# Minibinder designs against a Bacillales DUF4259 domain-containing protein

Target sequence: MGAWGIKAMESDEGLDLLGVIKELLPCETVDLSELMAKLRADDFLYDETVLGLAELYLEFQENGGWDYDYEEEERSLKQVRAFTADRAALEALLQHLKDIWNDIEEGSGERDLVELWQESSSWDEWRAHVQQLMEKLDARLVQER

Starting binder sequence: SRARLERLLRRKRWRMKKVIKDPEEYERLVRLAREGKADEFLRVYREHLSKLPPEKRARYEGPWLDVMAREIRKQ

Folding the sequences together gives this model.
């Protein structure tokens, strides 16, 4: 497990997700539906990376960008000027988080990700983080009606 | 256990496929892991890694390779 925090973006998979976005440069607009389709085609759309997408989308909306330029690369994530999402894409993202949350609440641990964090001393912090992501996405869907 | 290995293989699939583009070589890498051949897995992975531009290699290395090798050895 290559994780150094409870956020999906604090993991090896989060770094790889940034790599996917950098492959879209110099395109200045990232669209959530298109990004999800690309991840799906690469077999890289699952619980951990969905959490990462939620984190990236919300951080962009809240901050106007990201602060993730970890390596000396010619292309900077600062080139991304917009992170767009239609309602269907946001609903799909939120639904996936709700599916993860249902496994959290049922305590079944059927999802590998949930089982992993249940065994961690950071379980309470991690589940609170998942809940916050869902609440923020839901609030944005209400706002964009 | 096998479940742990399969979980790691899935989580690292994207980055491993960036290093090993040839599908047949990728399947060989995965087979080596499932057969418990950790030294051969690392050798094949690093051989392909050395073919990438030097500035990209660090991106696809890290402590995860040691974790992977330990899980492979348990097979």
């Amino acid at each position: 497990m290559g994780a150094w925090g409870i956020k999906a973006m604090e993991s090896d998979e989060g770094l790889d997700l940034l790599g996917v976005i950098k492959e879209l440069l110099p395109c200045e607009t990232v669209d959530l539906s298109e990004l999800m389709a690309k991840l799906r085609a690469d077999d890289f759309l699952y619980d951990e990376t969905v959490l990462g997408l939620a984190e990236l989308y919300l951080e962009f909306q809240e901050n106007g960008g990201w602060d993730y330029d970890y390596e000396e690369e010619e292309r900077s994530l600062k080139q991304v000027r917009a992170f767009t999402a239609d309602r269907a894409a946001l609903e799909a993202l939120l639904q996936h988080l709700k599916d993860i949350w249902n496994d959290i609440e049922e305590g079944s641990g059927e999802r590998d990700l949930v089982e992993l964090w249940q065994e961690s001393s950071s379980w309470d912090e991690w589940r609170a983080h998942v809940q916050q992501l869902m609440e923020k996405l839901d609030a944005r869907l209400v706002q964009e009606r | 256990s096998r479940a742990r290995l399969e979980r790691l293989l899935r989580r690292k699939r994207w980055r491993m496929k960036k290093v090993i583009k040839d599908p047949e070589e990728y399947e060989r890498l995965v087979r080596l892991a499932r057969e418990g051949k950790a030294d051969e897995f690392l050798r094949v992975y690093r051989e392909h890694l050395s073919k990438l531009p030097p500035e990209k290699r660090a991106r696809y290395e890290g402590p995860w390779l040691d974790v992977m090798a330990r899980e492979i050895r348990k097979q």

All structures and outcomes here were predicted computationally, and none has been tested by experiment.

## Design 1

The binder bearing R7K and R59N was predicted to hold the target less well than the starting design, which remained the current lead. In binder helix 1, K7 preserved the arginine's packing and salt bridge with target D112. In helix 4, R59 had rested against target L15, hydrogen-bonded to its backbone and paired with D16, whereas the short, neutral N59 made no lasting contact. That was the visible loss, although the two edits were not tested separately.

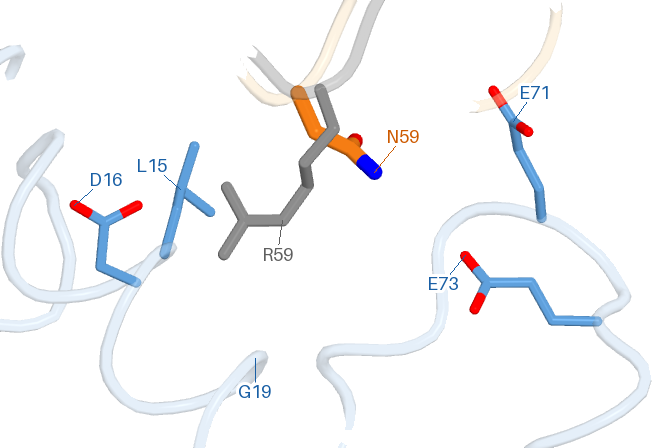
R59N near target L15, D16 and G19, with the old side chain in gray, the new one in orange and target residues in blue. In every panel, a dashed line is a polar contact in that particular model; the description keeps to bonds found in a majority of the models.

## Design 2

The variant with R10Q and R11Q showed poorer predicted binding than the current lead. Binder R10 had packed against target Y46, but Q10 only grazed Y46 and D43. Q11 traded the salt bridge to target E48 for a hydrogen bond, while gaining packing and a backbone hydrogen bond with Y46. These neutral contacts may have been insufficient compensation on so acidic a surface.

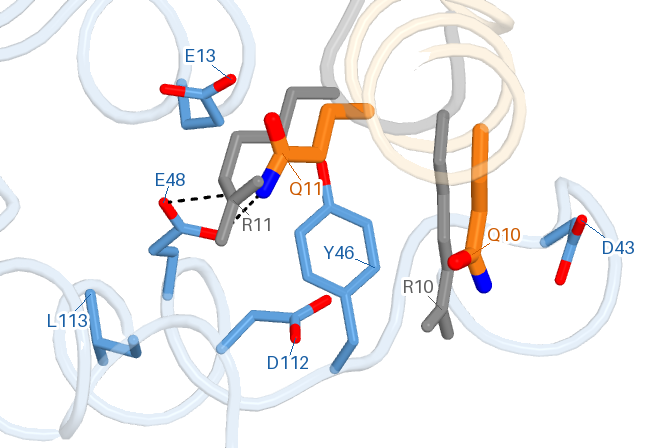
R10Q and R11Q with target D43, Y46 and E48.

## Design 3

With R11H and R13E, the binder was predicted to bind more weakly than the current lead. Binder H11 behaved much like Q11, engaging target Y46 and hydrogen-bonding to E48 without the salt bridge. Binder R13 had only brushed target D43, and E13 put a negative charge beside that aspartate. Both the lost ion pair and the new repulsion could have contributed.

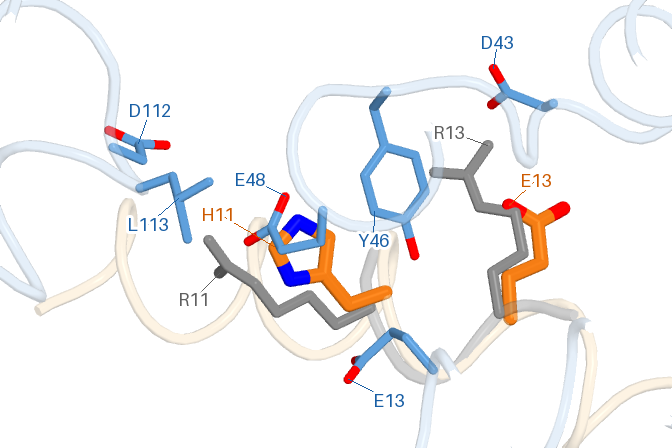
R11H and R13E with target D43, Y46 and E48.

## Design 4

Together, L8Y and R13A seemed to help predicted binding, and this design became the current lead. Binder L8 had no persistent target contact, and Y8 only skimmed target M1. A13 gave up the arginine's marginal contact with target D43, while binder R59 lost its bonds to target L15 and D16. These changes did not explain the gain. In the new model, binder R10 formed a salt bridge with target D43, and R11 lay against Y46 while still pairing with E48.

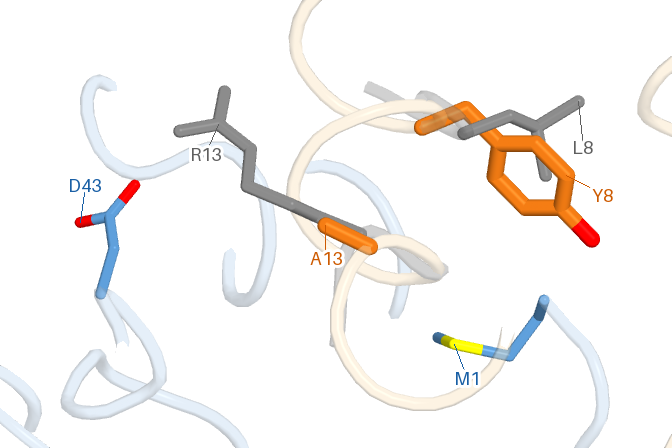
L8Y and R13A with target M1 and D43.

## Design 5

Introducing R10Y and R11I severely impaired predicted binding relative to the current lead. The variant could not be placed reliably on the target, so its contacts were unknown. Neither replacement could reproduce the salt bridges from binder R10 to target D43 and from R11 to E48. Isoleucine also put a branched, nonpolar side chain where the target offered a carboxylate, a plausible mismatch.

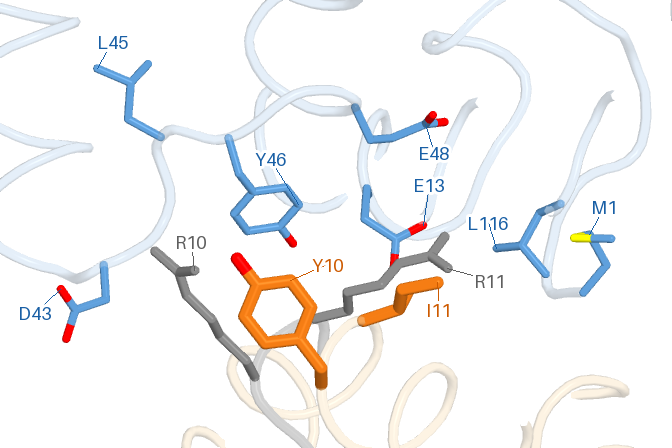
R10Y and R11I with target D43, Y46 and E48.

## Design 6

The binder carrying R10E and K18D was expected to stick far less well than the current lead, and its position on the target was uncertain. Binder R10 had paired with target D43, and K18, farther along helix 1, with E23. Reversing both charges probably turned attraction into repulsion at separate points along the helix.

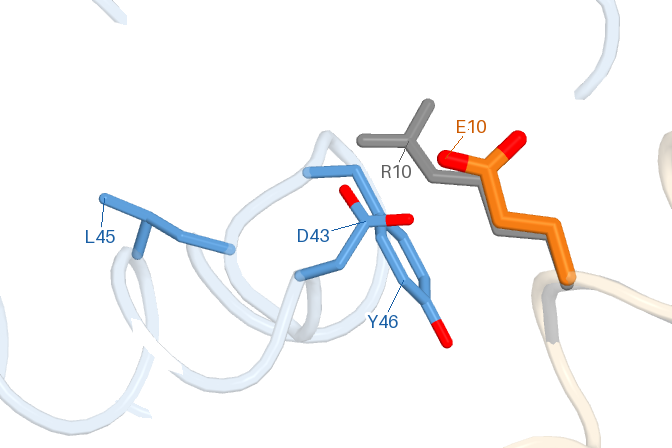
R10E near target D43, L45 and Y46, with the variant overlaid on the earlier design's pose.

## Design 7

The variant combining K12N and K18N showed much poorer predicted binding than the current lead. No dependable binding mode emerged. Binder K12 had bridged target D12 and E13, while K18 had paired with E23. Asparagine is polar but lacks lysine's charge and reach, suggesting that polarity alone was not enough at one or both positions.

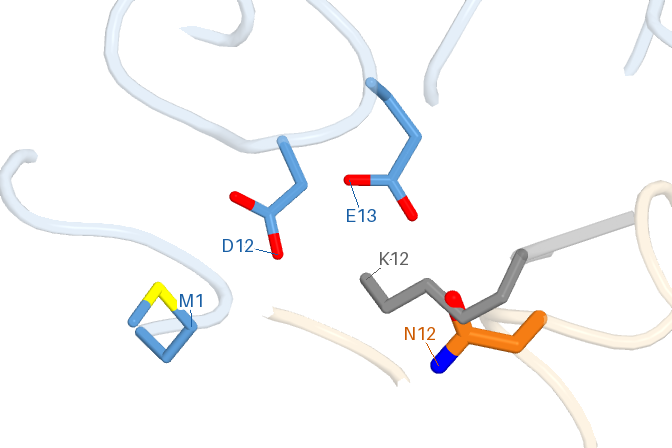
K12N with target M1, D12 and E13.

## Design 8

With W14K and K56T, the binder was predicted to bind far more weakly than the current lead, with no well-defined placement. Binder W14 had lain across target D16, G19, V20 and F44. Glycine leaves room for a broad ring, and valine and phenylalanine offer nonpolar surface that a thin, charged lysine would cover poorly. Binder K56 in helix 4 had no regular target contact, making W14K the likelier cause.

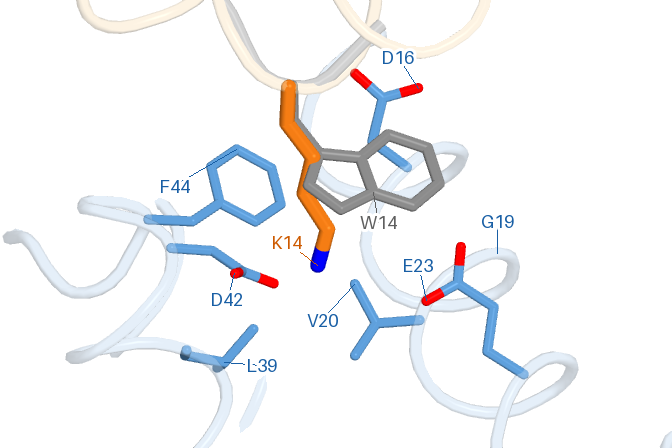
W14K near target D16, G19, V20 and F44, with the variant superimposed on the earlier design's pose.

## Design 9

The pairing of R15F and K18E appeared to hurt predicted binding badly against the current lead, and left the modelled arrangement in doubt. Binder R15 had packed against target D12 and D16, formed salt bridges with both and hydrogen-bonded to the D12 backbone. Phenylalanine could supply bulk but none of that polar chemistry. Binder E18 would also have faced target E23 with a like charge.

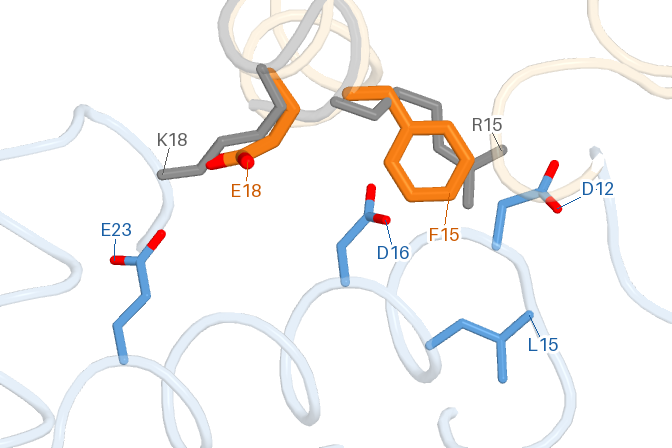
R15F and K18E near target D12, D16 and E23, with the variant overlaid on the earlier design's pose.

## Design 10

Applying W14Y and P63G brought a large predicted loss of binding relative to the current lead. Binder Y14 still packed on target D16, V20 and F44 and added a hydrogen bond to E23, but no longer covered G19. As with W14K, the loss of tryptophan's broad face may have mattered. Binder position 63 had no stable target contact before or after, though replacing proline with flexible glycine could have loosened helix 5.

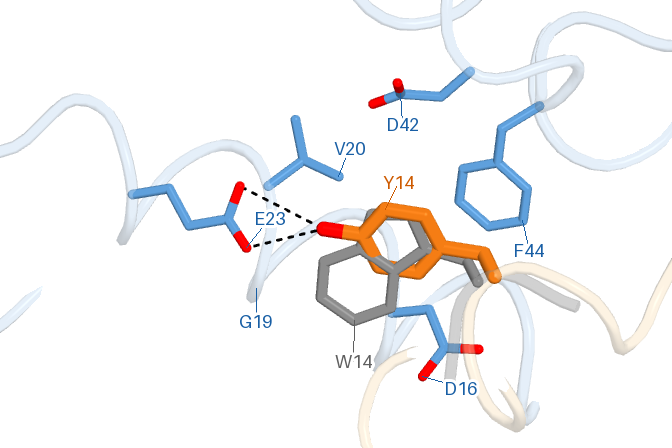
W14Y with target D16, G19, V20, E23 and F44.

## Design 11

The binder bearing R10A and R59K was predicted to hold the target much less well than the current lead. Binder A10 lost the salt bridge to target D43 and put nothing in its place. Binder R59 had been sitting near the like-charged target K22, and K59 made no consistent contact. The emptied position 10 was the more evident deficit, but its share of the effect was not isolated.

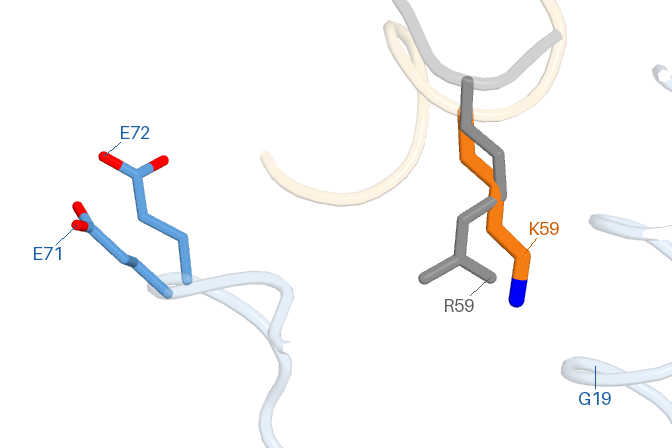
R59K with target G19, E71 and E72.

## Design 12

The variant with A13R and D22S showed essentially unchanged predicted binding, and the current lead was kept. The restored binder R13 only brushed target D42 and D43, and binder loop position 22 had no lasting contact as either residue. Unless the edits offset each other, removing R13 was probably not the main source of the gain in design 4.

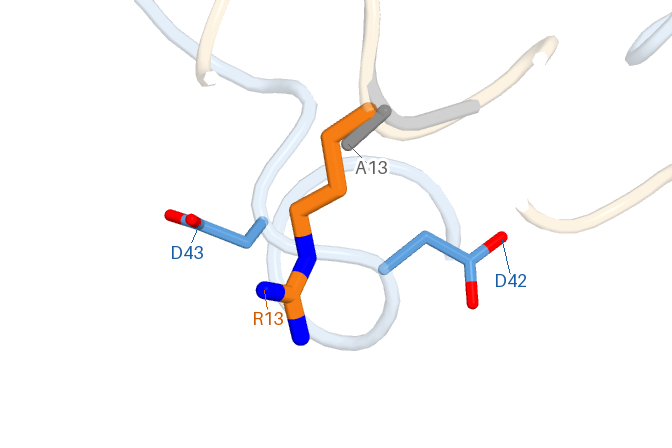
A13R with target D42 and D43.

## Design 13

With R7N and Y8H, the binder was predicted to bind about as strongly as the current lead, and neither edit was carried forward. Binder N7 still packed against target D112 without the salt bridge, and H8 skimmed M1 as tyrosine had. Binder R59 regained its contacts with target L15 and D16. A positive charge at position 7 thus looked dispensable, though the recovered contacts may have masked a cost.

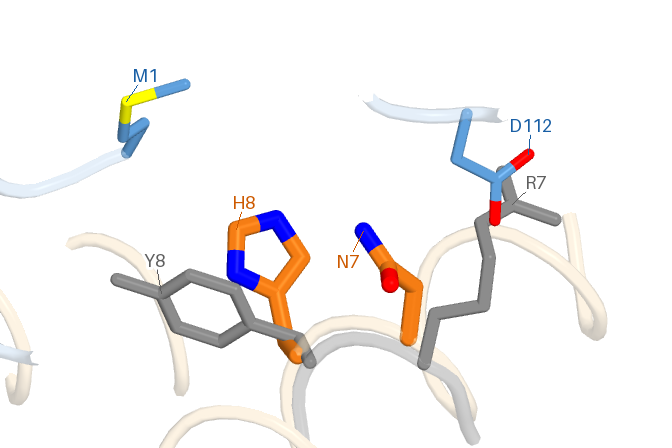
R7N and Y8H with target M1 and D112.

## Design 14

R7H and R10M together appeared to help predicted binding greatly, and this design became the current lead. Binder H7 gave up the salt bridge to target D112 but kept the packing and added a hydrogen bond to E48. M10 exchanged the salt bridge to target D43 for packing against Y46, whose ring suits a flexible, nonpolar side chain.

Elsewhere, binder R4 gained a salt bridge to target E119, and R11 a hydrogen bond to the M1 backbone. The pair may have seated the start of helix 1 better, but neither edit could be credited alone.

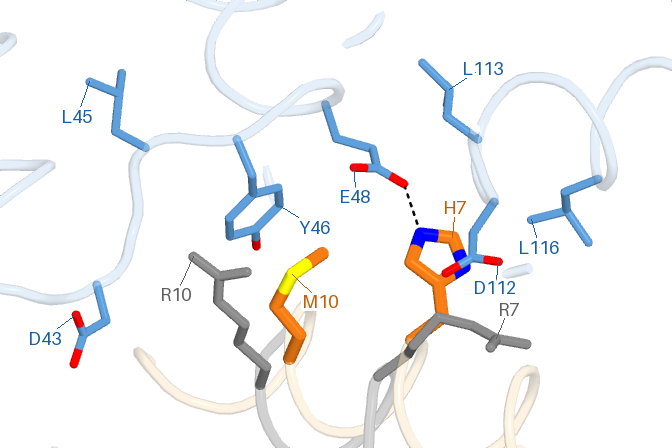
R7H and R10M with target D43, Y46, E48 and D112.

## Design 15

Introducing K12E and R59T sharply impaired predicted binding relative to the current lead. The variant had no trustworthy position on the target. Binder K12 had paired with target D12 and E13, both of which would be expected to repel glutamate. Threonine also could not maintain the salt bridge that binder R59 made with target D16 in the current lead.

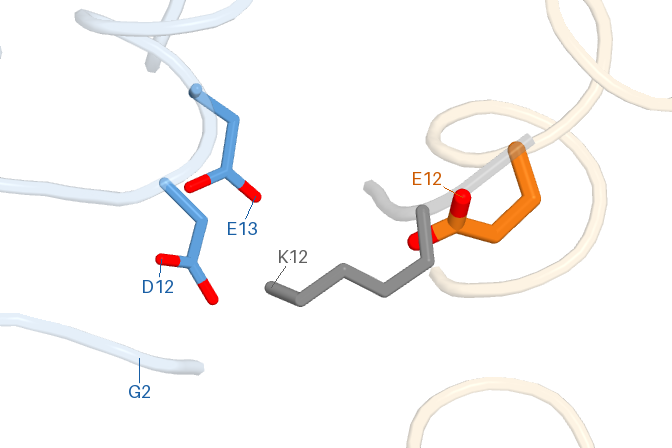
K12E with target G2, D12 and E13.

## Design 16

The binder carrying R4H and R11G was expected to stick far less well than the current lead. Binder H4 lost the salt bridge to target E119. Binder R11 had paired with target E13 and E48, packed against Y46 and hydrogen-bonded to the M1 backbone, whereas G11 made only glancing contacts. Binder H7 also lost its packing on target D112. Besides removing a well-connected side chain, glycine may have weakened the helix.

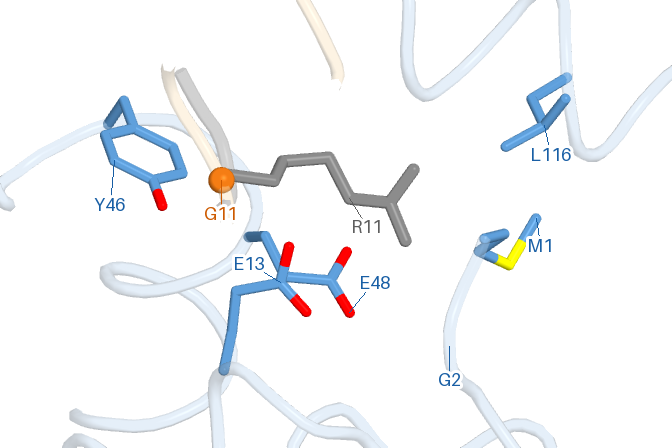
R11G with target M1, E13, Y46 and E48.

## Design 17

The variant combining K12Q and V67I showed much poorer predicted binding than the current lead, and could not be docked with confidence. Glutamine removed the charge that binder K12 had presented to target D12 and E13. V67I was a conservative edit in binder helix 5, at a position that only grazed target M1. K12Q was the likelier cause, consistent with the asparagine and glutamate variants.

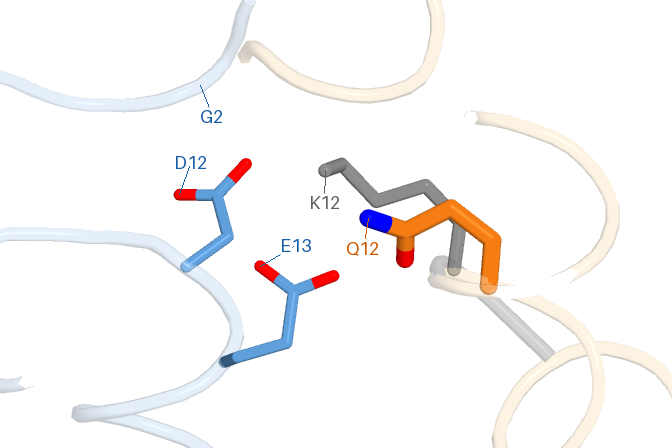
K12Q with target G2, D12 and E13.

## Design 18

With M10F and K17R, the binder was predicted to bind far more weakly than the current lead. Binder F10 packed against target Y46 as methionine had, and R17 lost only the lysine's faint contact with D43. These local changes hardly explained so large a drop. Binder W14 did lose its packing on target G19, so one of the edits may have shifted the helix.

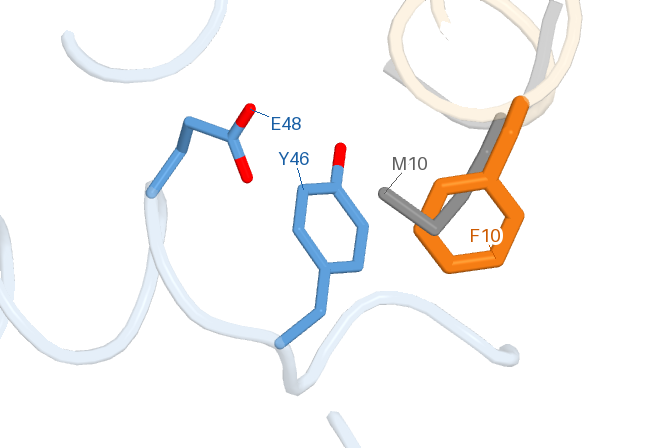
M10F with target Y46 and E48.

## Design 19

Together, R4I and Y8K seemed to hurt predicted binding severely compared with the current lead. Binder I4 could not keep the salt bridge to target E119, and K8 lost the tyrosine's light contact with target M1 and G2. Binder R11 also lost its hydrogen bond to the M1 backbone. As in design 16, the start of helix 1 may have been less well secured without R4.

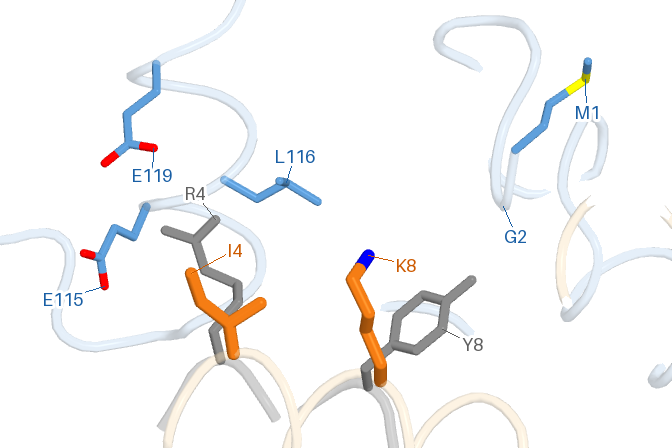
R4I and Y8K with target M1, G2 and E119.

## The resulting binder

Design 14 was the best overall, with a confidently modelled interface and far better predicted binding than the start. It carried L8Y and R13A from design 4, together with R7H and R10M.

Final binder sequence: SRARLEHYLMRKAWRMKKVIKDPEEYERLVRLAREGKADEFLRVYREHLSKLPPEKRARYEGPWLDVMAREIRKQ

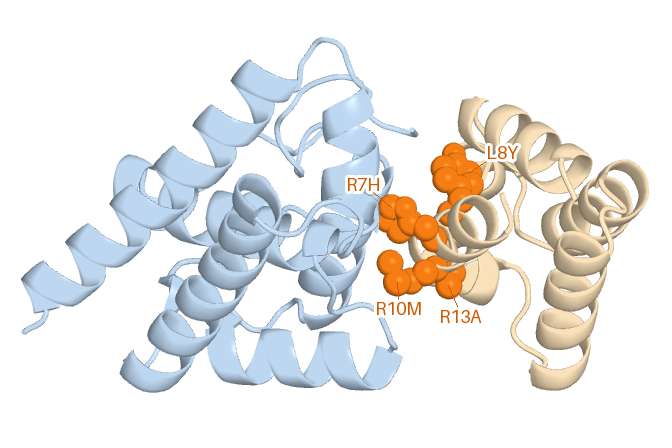
The final complex, with the target in pale blue, the binder in pale orange and the side chains changed from the start as orange spheres.

## What the predictions favored

The predictions favored a helix presenting long, positive side chains to the target's acidic residues. Binder R11 paired with target E13 and E48, K12 with D12 and E13, R15 with D12 and D16, and K18 with E23. R4 extended this pattern to target E119. Every design that replaced one of these had weaker predicted binding, although all edits came in pairs and R15 was replaced only once. R59 in helix 4 was also worth keeping, but its contact with target D16 came and went without tracking the outcome.

Uncharged side chains had specific places too. Tryptophan was favored at binder position 14, over target G19, V20 and F44. Methionine at position 10, against target Y46, did best in combination with histidine at position 7, between target E48 and D112. Binder positions 8 and 13 lay at the margin, where tyrosine or histidine at 8 and alanine or arginine at 13 were tolerated.

The predictions argued against neutralizing the key basic residues, placing acids opposite the target's carboxylates or shrinking W14. Designs with an aromatic ring or alanine at binder position 10 also fared poorly, as did those introducing glycine into a helix. Extra positive charge was not a general remedy, since the largest predicted gain came from replacing R7 and R10 while retaining the charged residues around them.